Engineer: What does the starting design look like against this Smr domain-containing protein from Bacteroidota?

Target: MDRDINTTQRWQEIDVGHLGLRSKEVAHELEMRLAELRAQKKRLVFVIHGYGSSGVGGVTKSAVLAACRSMQKVGKIRLWISVDRLGPGTDLGRSLAAKYPFLKRSSHWNSGNEGASLIEL

Starting binder: SEVERLYREAEELIERELRRVDPESYRFFMEMLRAIREEAESDPFMTPEDVEKMLEYLLDDIREEVEELRAQ

Folding the sequences together gives this model.
């Protein structure tokens, strides 16, 4: 069975880590994509960005985190969490699963993936 | 250390080249430096060499942004 099938589209997934973008371009792309999803009334977005030990992946991750912090300050997103903390072992992970029980069916739930983040719009 | 030298180089570059003429980019790159520092402090598997590589890539990004700004 394809574990990524989501016929109701309860969450979205975007990838900013494989586009060859410089850090400000990553932030801009993320902001544009999230604005589109917010206009469509979407609530949850997984962002694939990459991971720190590769150098380039770590810079892309840092750009995503910087953009998220900025967007949260002005109310464009409610929160974000690194996917490696998205599971039953953290307070925020448990709180998100209580609010959105279907998150437990995502391949990202309790996966330990440091190369992605979940954003609540 | 080499890591601290690279942090200082990046901070001085964005202060000198961006703070006055492009304060939004200045704040963005400062927040990126903060994010790198926080991850390096919290991740026991991140080596100084990993952080150096990240800062070198970031410096290249900053330099390209500055060059594009100057070409306007």
């Amino acid at each position: 069975m394809d574990r990524d099938i989501n016929t109701t589209q309860r969450w979205q997934e975007i990838d900013v880590g494989h586009l060859g973008l410089r850090s400000k371009e990553v932030a801009h792309e993320l902001e544009m994509r999230l604005a589109e999803l917010r206009a469509q009334k979407k609530r949850l977005v997984f962002v694939i960005h990459g991971y720190g030990s590769s150098g380039v992946g770590g810079v892309t991750k840092s750009a995503v985190l910087a953009a998220c912090r900025s967007m949260q300050k002005v109310g464009k997103i409610r929160l974000w969490i690194s996917v490696d903390r998205l599971g039953p072992g953290t307070d925020l992970g448990r709180s998100l699963a209580a609010k959105y029980p279907f998150l437990k069916r995502s391949s990202h739930w309790n996966s330990g993936n440091e190369g992605a983040s979940l954003i609540e719009l | 250390s080499e890591v601290e030298r690279l942090y200082r180089e990046a901070e001085e570059l964005i202060e000198r080249e961006l703070r006055r003429v492009d304060p939004e980019s200045y704040r963005f790159f400062m927040e990126m430096l903060r994010a790198i520092r926080e991850e390096a402090e919290s991740d026991p598997f991140m080596t100084p060499e990993d952080v150096e590589k990240m800062l070198e890539y970031l410096l290249d990004d900053i330099r390209e942004e500055v060059e594009e700004l100057r070409a306007q």

Analyst: Its second and third helices form the interface. Binder Phe28 and Met32 lie against target Ser23, Ala63 and their neighbours, while binder Met54 and Tyr57 cover a glycine-rich stretch around target Gly55. Acidic binder side chains pair with target Arg22, Lys24, Lys61 and Arg69. All structures and outcomes here are computed predictions, untested by experiment. Each trial is compared with the baseline, the best design so far.

Engineer: Does binding get worse or better with E39Q and D50E?

Analyst: Most likely neither, so the baseline stays. Binder Gln39 gives up a salt bridge to target Lys61 but hydrogen-bonds to Ser62 and the Gly58 backbone. The longer binder Glu50 reaches target Ser53. Gains and losses may cancel.

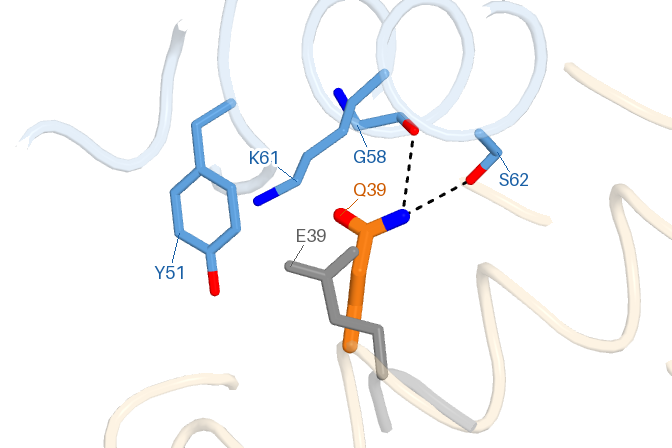
E39Q near target Tyr51, Gly58, Lys61 and Ser62, with the old side chain gray, the new orange and the target blue. Throughout, dashed lines are the polar contacts of just the one model drawn; only those that persist from model to model count as bonds in the text.

Engineer: What is the expected effect of M32E, M54A and Y57W?

Analyst: They are expected to diminish binding greatly. Binder Glu32 hydrogen-bonds to target Ser23 and Ser62 but loses Val59, and burying a charge there is probably costly. Binder Ala54 no longer covers the target's glycines, Trp57 trades target Gly55 for Val59, and the pose shifts.

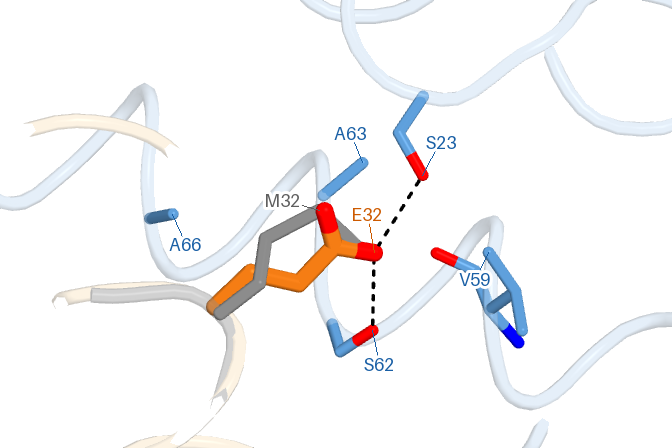
M32E beside target Ser23, Val59, Ser62 and Ala63.

Engineer: If the baseline acquires M32F, M54Y and Y57N, which way does binding move?

Analyst: Sharply downward, most likely. The prediction finds no reliable placement for the binder. A rigid ring may not fit where flexible binder Met32 meets target Val59 and Ala63, but any of the changes could be responsible.

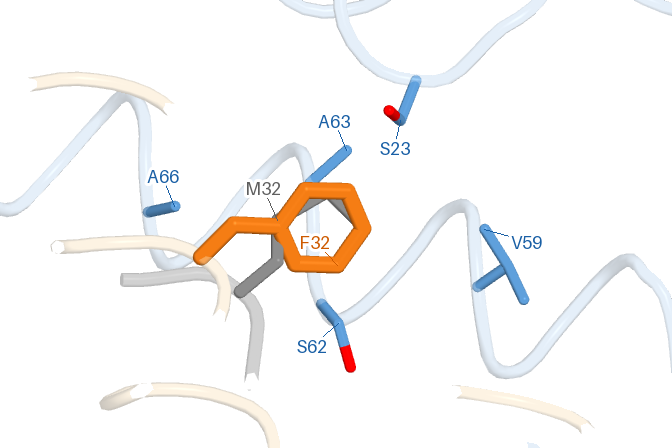
M32F beside target Ser23, Val59, Ser62 and Ala63.

Engineer: Does the variant with F28I and E64R hold the target as well as before?

Analyst: No, its predicted hold is much weaker. Binder Phe28 spans target Ser23, Lys24, Ala27, Ala63 and Ala66, whereas the smaller isoleucine reaches only Lys24. Binder Arg64 also replaces a salt bridge to target Arg22 with a like-charge encounter.

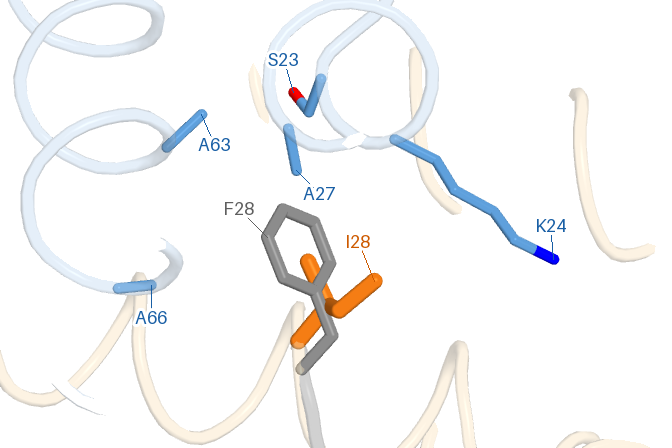
F28I beside target Ser23, Lys24, Ala27, Ala63 and Ala66.

Engineer: Is binding worse or better with F29I and M32R?

Analyst: Much worse, most likely, with no dependable docked structure. The binder loses Phe29, which rests on target Lys24, and arginine brings a long, charged side chain to Met32's largely nonpolar site, plausibly a poor match.

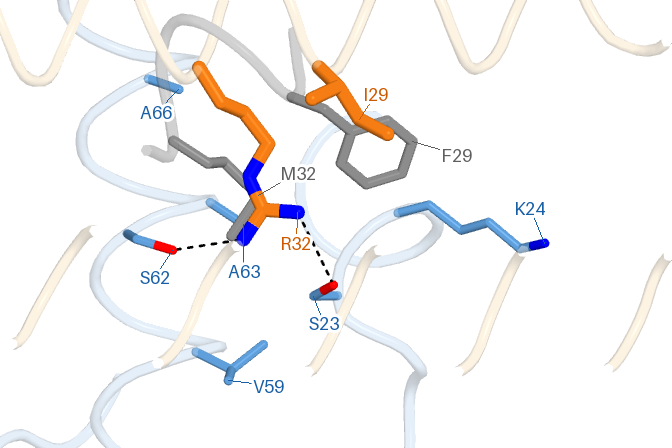
M32R and F29I near target Ser23, Lys24, Val59 and Ala63.

Engineer: What should I expect from F29M, E39D and D43K?

Analyst: They are expected to diminish binding. Binder Met29 still touches target Lys24. The shorter binder Asp39 keeps the salt bridge to target Lys61 but loses its packing there. Binder Lys43 turns repulsion from target Glu114 into a salt bridge, yet sits near the positive Lys61, perhaps exchanging one conflict for another.

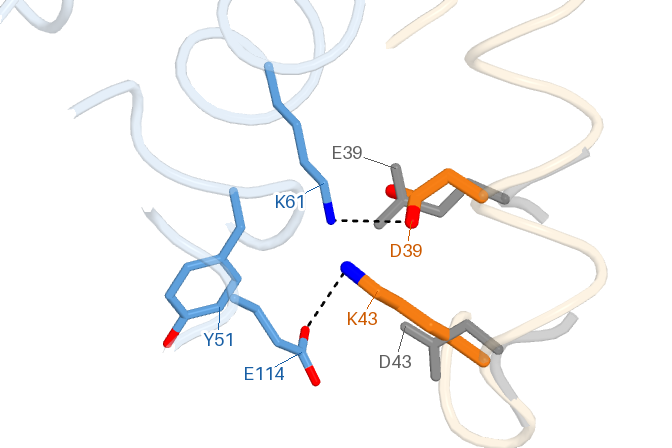
E39D and D43K near target Tyr51, Lys61 and Glu114.

Engineer: Suppose the baseline takes M32W and A35S. Where does binding go?

Analyst: Steeply downward, most likely, and the binder's position becomes uncertain. Binder Met32 and Ala35 both sit against target Ser62. Tryptophan may be too bulky there, though the more polar serine could contribute.

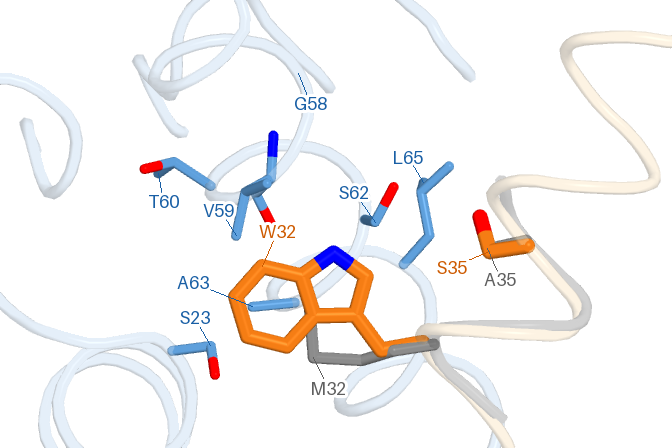
M32W and A35S overlaid on the baseline pose, near target Val59, Ser62 and Ala63.

Engineer: With D43Q and M54Y, does the binder hold on as well?

Analyst: No, it is predicted to hold less well. Binder Gln43 escapes target Glu114 and hydrogen-bonds to Asp84. Binder Tyr54 keeps target Gly55 and Gly58 but loses Gly52, so methionine may follow this backbone surface better.

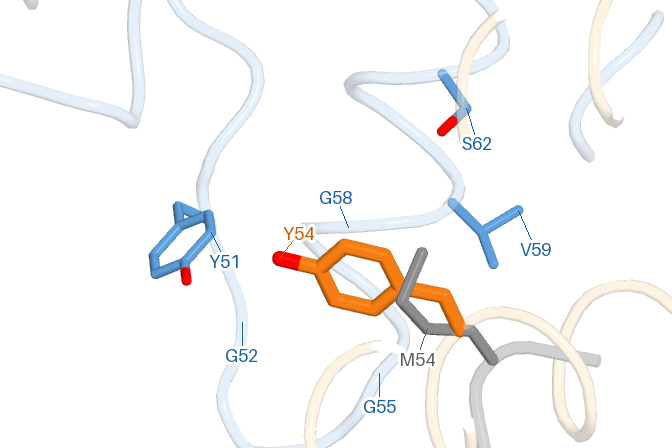
M54Y beside target Gly52, Gly55 and Gly58.

Engineer: Do F28N, M32Y and Y57L make binding worse or better?

Analyst: Far worse, most likely, and no credible pose emerges. Small, polar asparagine probably cannot replace binder Phe28 over the target's alanines, and the binder's packing at 32 and 57 is altered too.

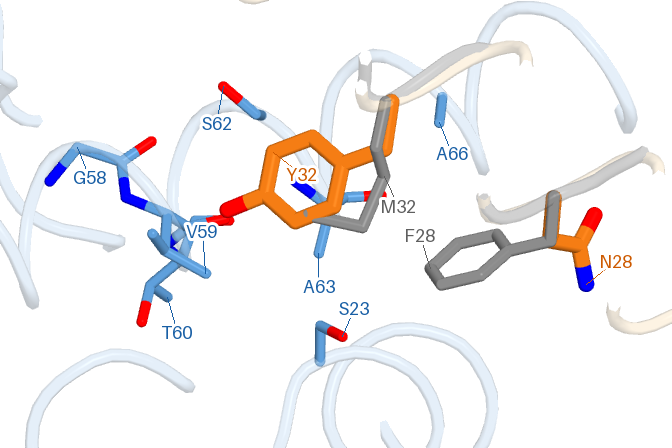
M32Y and F28N overlaid on the baseline pose, near target Ser23, Val59, Ala63 and Ala66.

Engineer: In short, what do F28W and M46Q do?

Analyst: They are expected to weaken binding. Binder Trp28 keeps phenylalanine's partners and hydrogen-bonds to target Ser23, but binder Glu31 stops packing on target Ala66 and Arg69. The larger ring may disturb its neighbours. Binder position 46 only grazes target Gly52 either way.

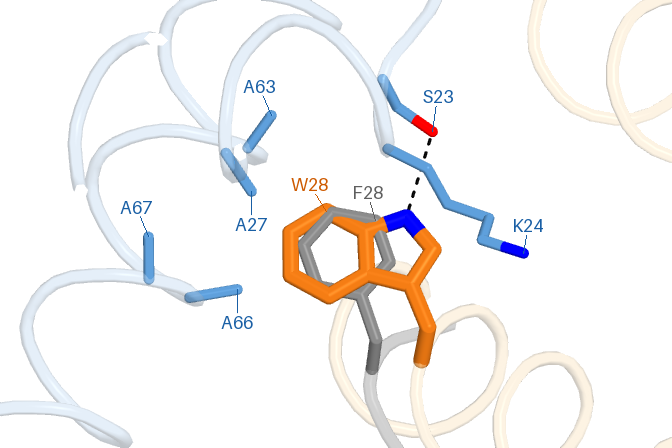
F28W beside target Ser23, Lys24, Ala27, Ala63 and Ala66.

Engineer: Which direction would F29M and E39Y move binding?

Analyst: Downward, most likely. Binder Met29 slips off target Lys24. Binder Tyr39 lies against target Gly58 and Lys61 but cannot form glutamate's salt bridge. Binder Phe28 also loses target Ala66.

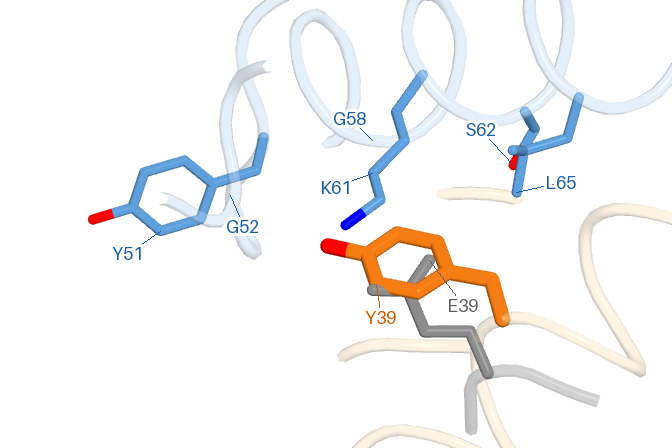
E39Y near target Tyr51, Gly58 and Lys61.

Engineer: Does the hold survive K53Y and D61S?

Analyst: No, it is predicted to be far weaker. Binder Tyr53 adds contact with target Val56, but binder Ser61 loses aspartate's packing on target Arg22 and its hydrogen bonds to the Ser23 side chain and backbone. That suggests Asp61 is an anchor, though it is not changed alone.

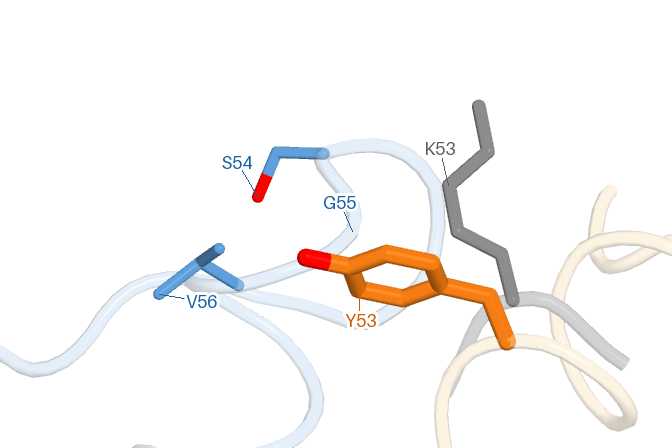
K53Y beside target Ser54, Gly55 and Val56.

Engineer: Worse or better with E31D and A35Y?

Analyst: Better, most likely, and both enter the baseline. Binder Ala35 touches only target Ser62, while tyrosine extends across Leu65 and Ala66, plausibly covering unused hydrophobic surface. Binder Asp31 retains the salt bridge to target Arg69. Binder Glu39 gains a hydrogen bond to target Tyr51, although binder Arg27 now sits near the like-charged target Lys73.

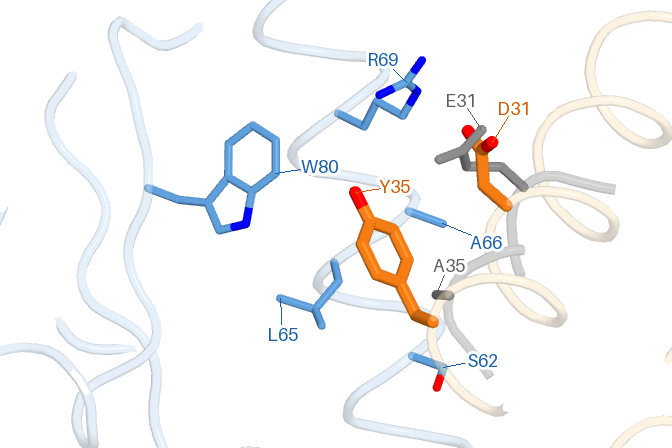
A35Y and E31D near target Ser62, Leu65, Ala66 and Arg69.

Engineer: What effect is expected from D31E and Y35M?

Analyst: They are expected to diminish binding. Binder Glu31 keeps the salt bridge to target Arg69, and binder Met35 retains tyrosine's partners and adds Arg69. Binder Glu39 loses target Tyr51, but the contacts alone do not clearly explain the drop.

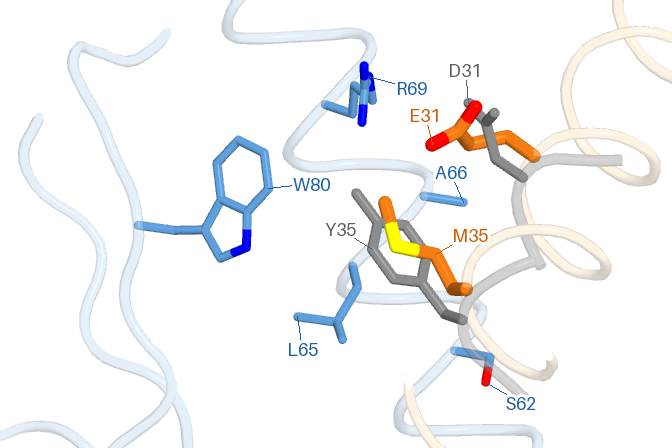
Y35M and D31E near target Ser62, Leu65, Ala66 and Arg69.

Engineer: If the baseline acquires D31F, Y35A and E39D, which way does binding go?

Analyst: Downward, most likely. Binder Ala35 retreats to target Ser62. Binder Phe31 covers target Leu65 and Ala66 instead, but forfeits the Arg69 salt bridge. Binder Asp39 exchanges a hydrogen bond to target Tyr51 for a salt bridge to Lys61.

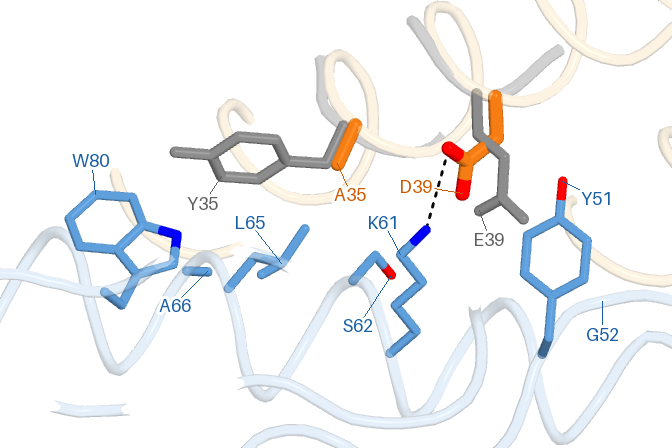
Y35A and E39D near target Tyr51, Lys61, Ser62 and Leu65.

Engineer: Does a variant with F28P, F29L and E39N hold on as well?

Analyst: No, the prediction is far poorer and gives no trustworthy pose. Proline removes binder Phe28's broad contact and, lacking a backbone amide hydrogen, may distort the helix. The other changes' effects cannot be separated.

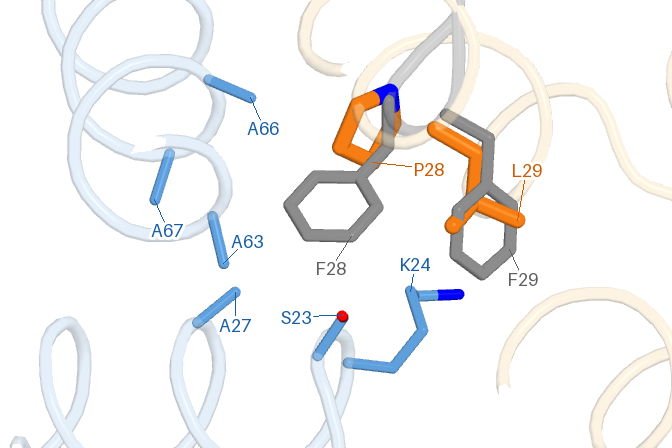
F28P and F29L overlaid on the baseline pose, near target Ser23, Lys24, Ala27 and Ala63.

Engineer: Is binding worse or better with M32I and E39L?

Analyst: Much worse, most likely. Binder Ile32 keeps target Ser62 and Ala63 but misses Ser23 and Val59, suggesting that reach matters as well as hydrophobicity. Binder Leu39 touches target Tyr51 and Lys61 but loses the hydrogen bond to Tyr51.

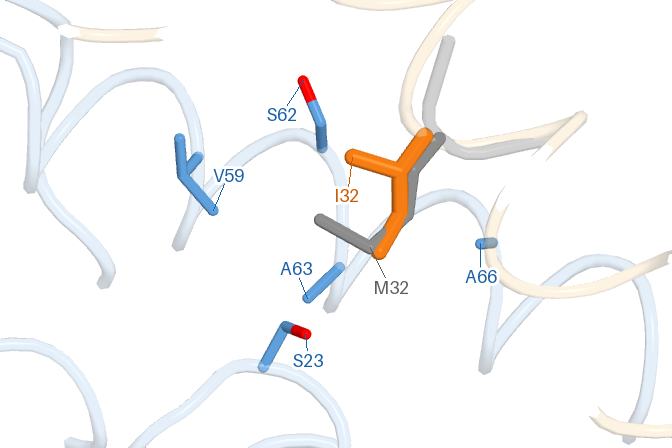
M32I beside target Ser23, Val59, Ser62 and Ala63.

Engineer: What is the expected effect of Y35M and E65Q?

Analyst: They are expected to reduce binding. Neutral binder Gln65 loses the salt bridge to target Lys24. Binder Met35 keeps tyrosine's partners, but binder Glu39 again leaves target Tyr51. Methionine may make those contacts less effectively than a flat ring.

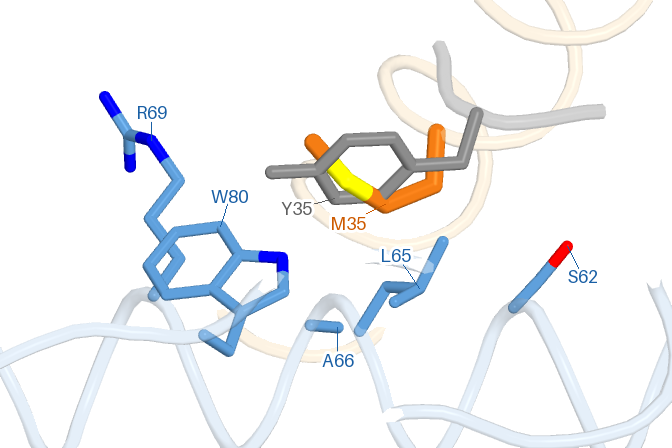
Y35M beside target Ser62, Leu65 and Ala66.

Engineer: With R27E, M46I and Y57I, which direction does binding move?

Analyst: Upward, most likely, so all three join the baseline. Binder Glu27 converts repulsion from target Lys73 into a salt bridge. Binder Ile57 keeps target Gly55 and Val56 and adds Val59, a good match between aliphatic side chains. Binder Ile46 has only marginal contact with target Gly52, and the hydrogen bonds to target Tyr51 disappear. No single change can take the credit.

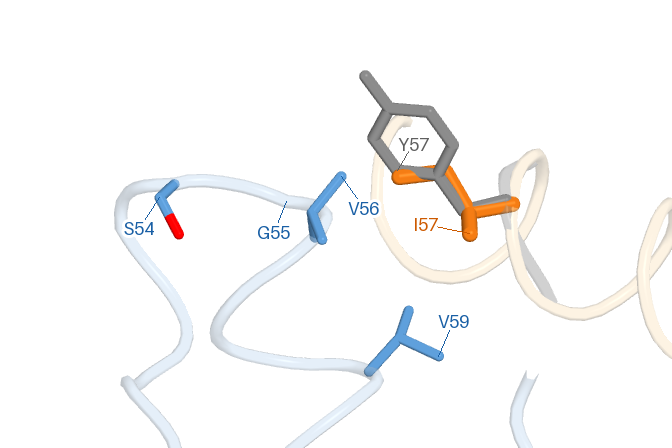
Y57I beside target Gly55, Val56 and Val59.

Engineer: Which design is best overall?

Analyst: That one, carrying R27E, E31D, A35Y, M46I and Y57I. It is predicted to bind far better than the start, with a confidently modelled interface.

Final binder: SEVERLYREAEELIERELRRVDPESYEFFMDMLRYIREEAESDPFITPEDVEKMLEILLDDIREEVEELRAQ

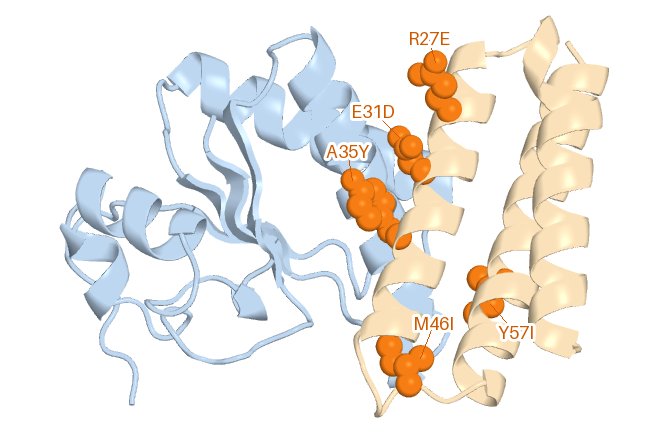
The final complex, with the target pale blue, the binder pale orange and side chains that differ from the start as orange spheres.

Engineer: So what does this target want from a binder?

Analyst: The predictions favor a closely fitted hydrophobic centre: binder Phe28 over the target's alanines and Met32 reaching between target Ser23 and Val59. Every variant replacing either fares worse, though always with accompanying changes. Around them, they favor binder Phe29 on target Lys24, Tyr35 across target Leu65 and Ala66, flexible Met54 on the target's glycines, and Ile57 against its valines.

At the rim they favor mostly acidic groups: binder Asp61 hydrogen-bonding to target Ser23, and binder Glu27, Asp31 and Glu39 facing target Lys73, Arg69 and Lys61. Binder Glu64, Glu65 and Glu68 face target Arg22 and Lys24. Glutamine appears tolerable at binder position 39.

The predictions argue against charges, rings or isoleucine at binder position 32, smaller or larger side chains at 28, removing Asp61, and placing positive charges beside the target's lysines and arginines.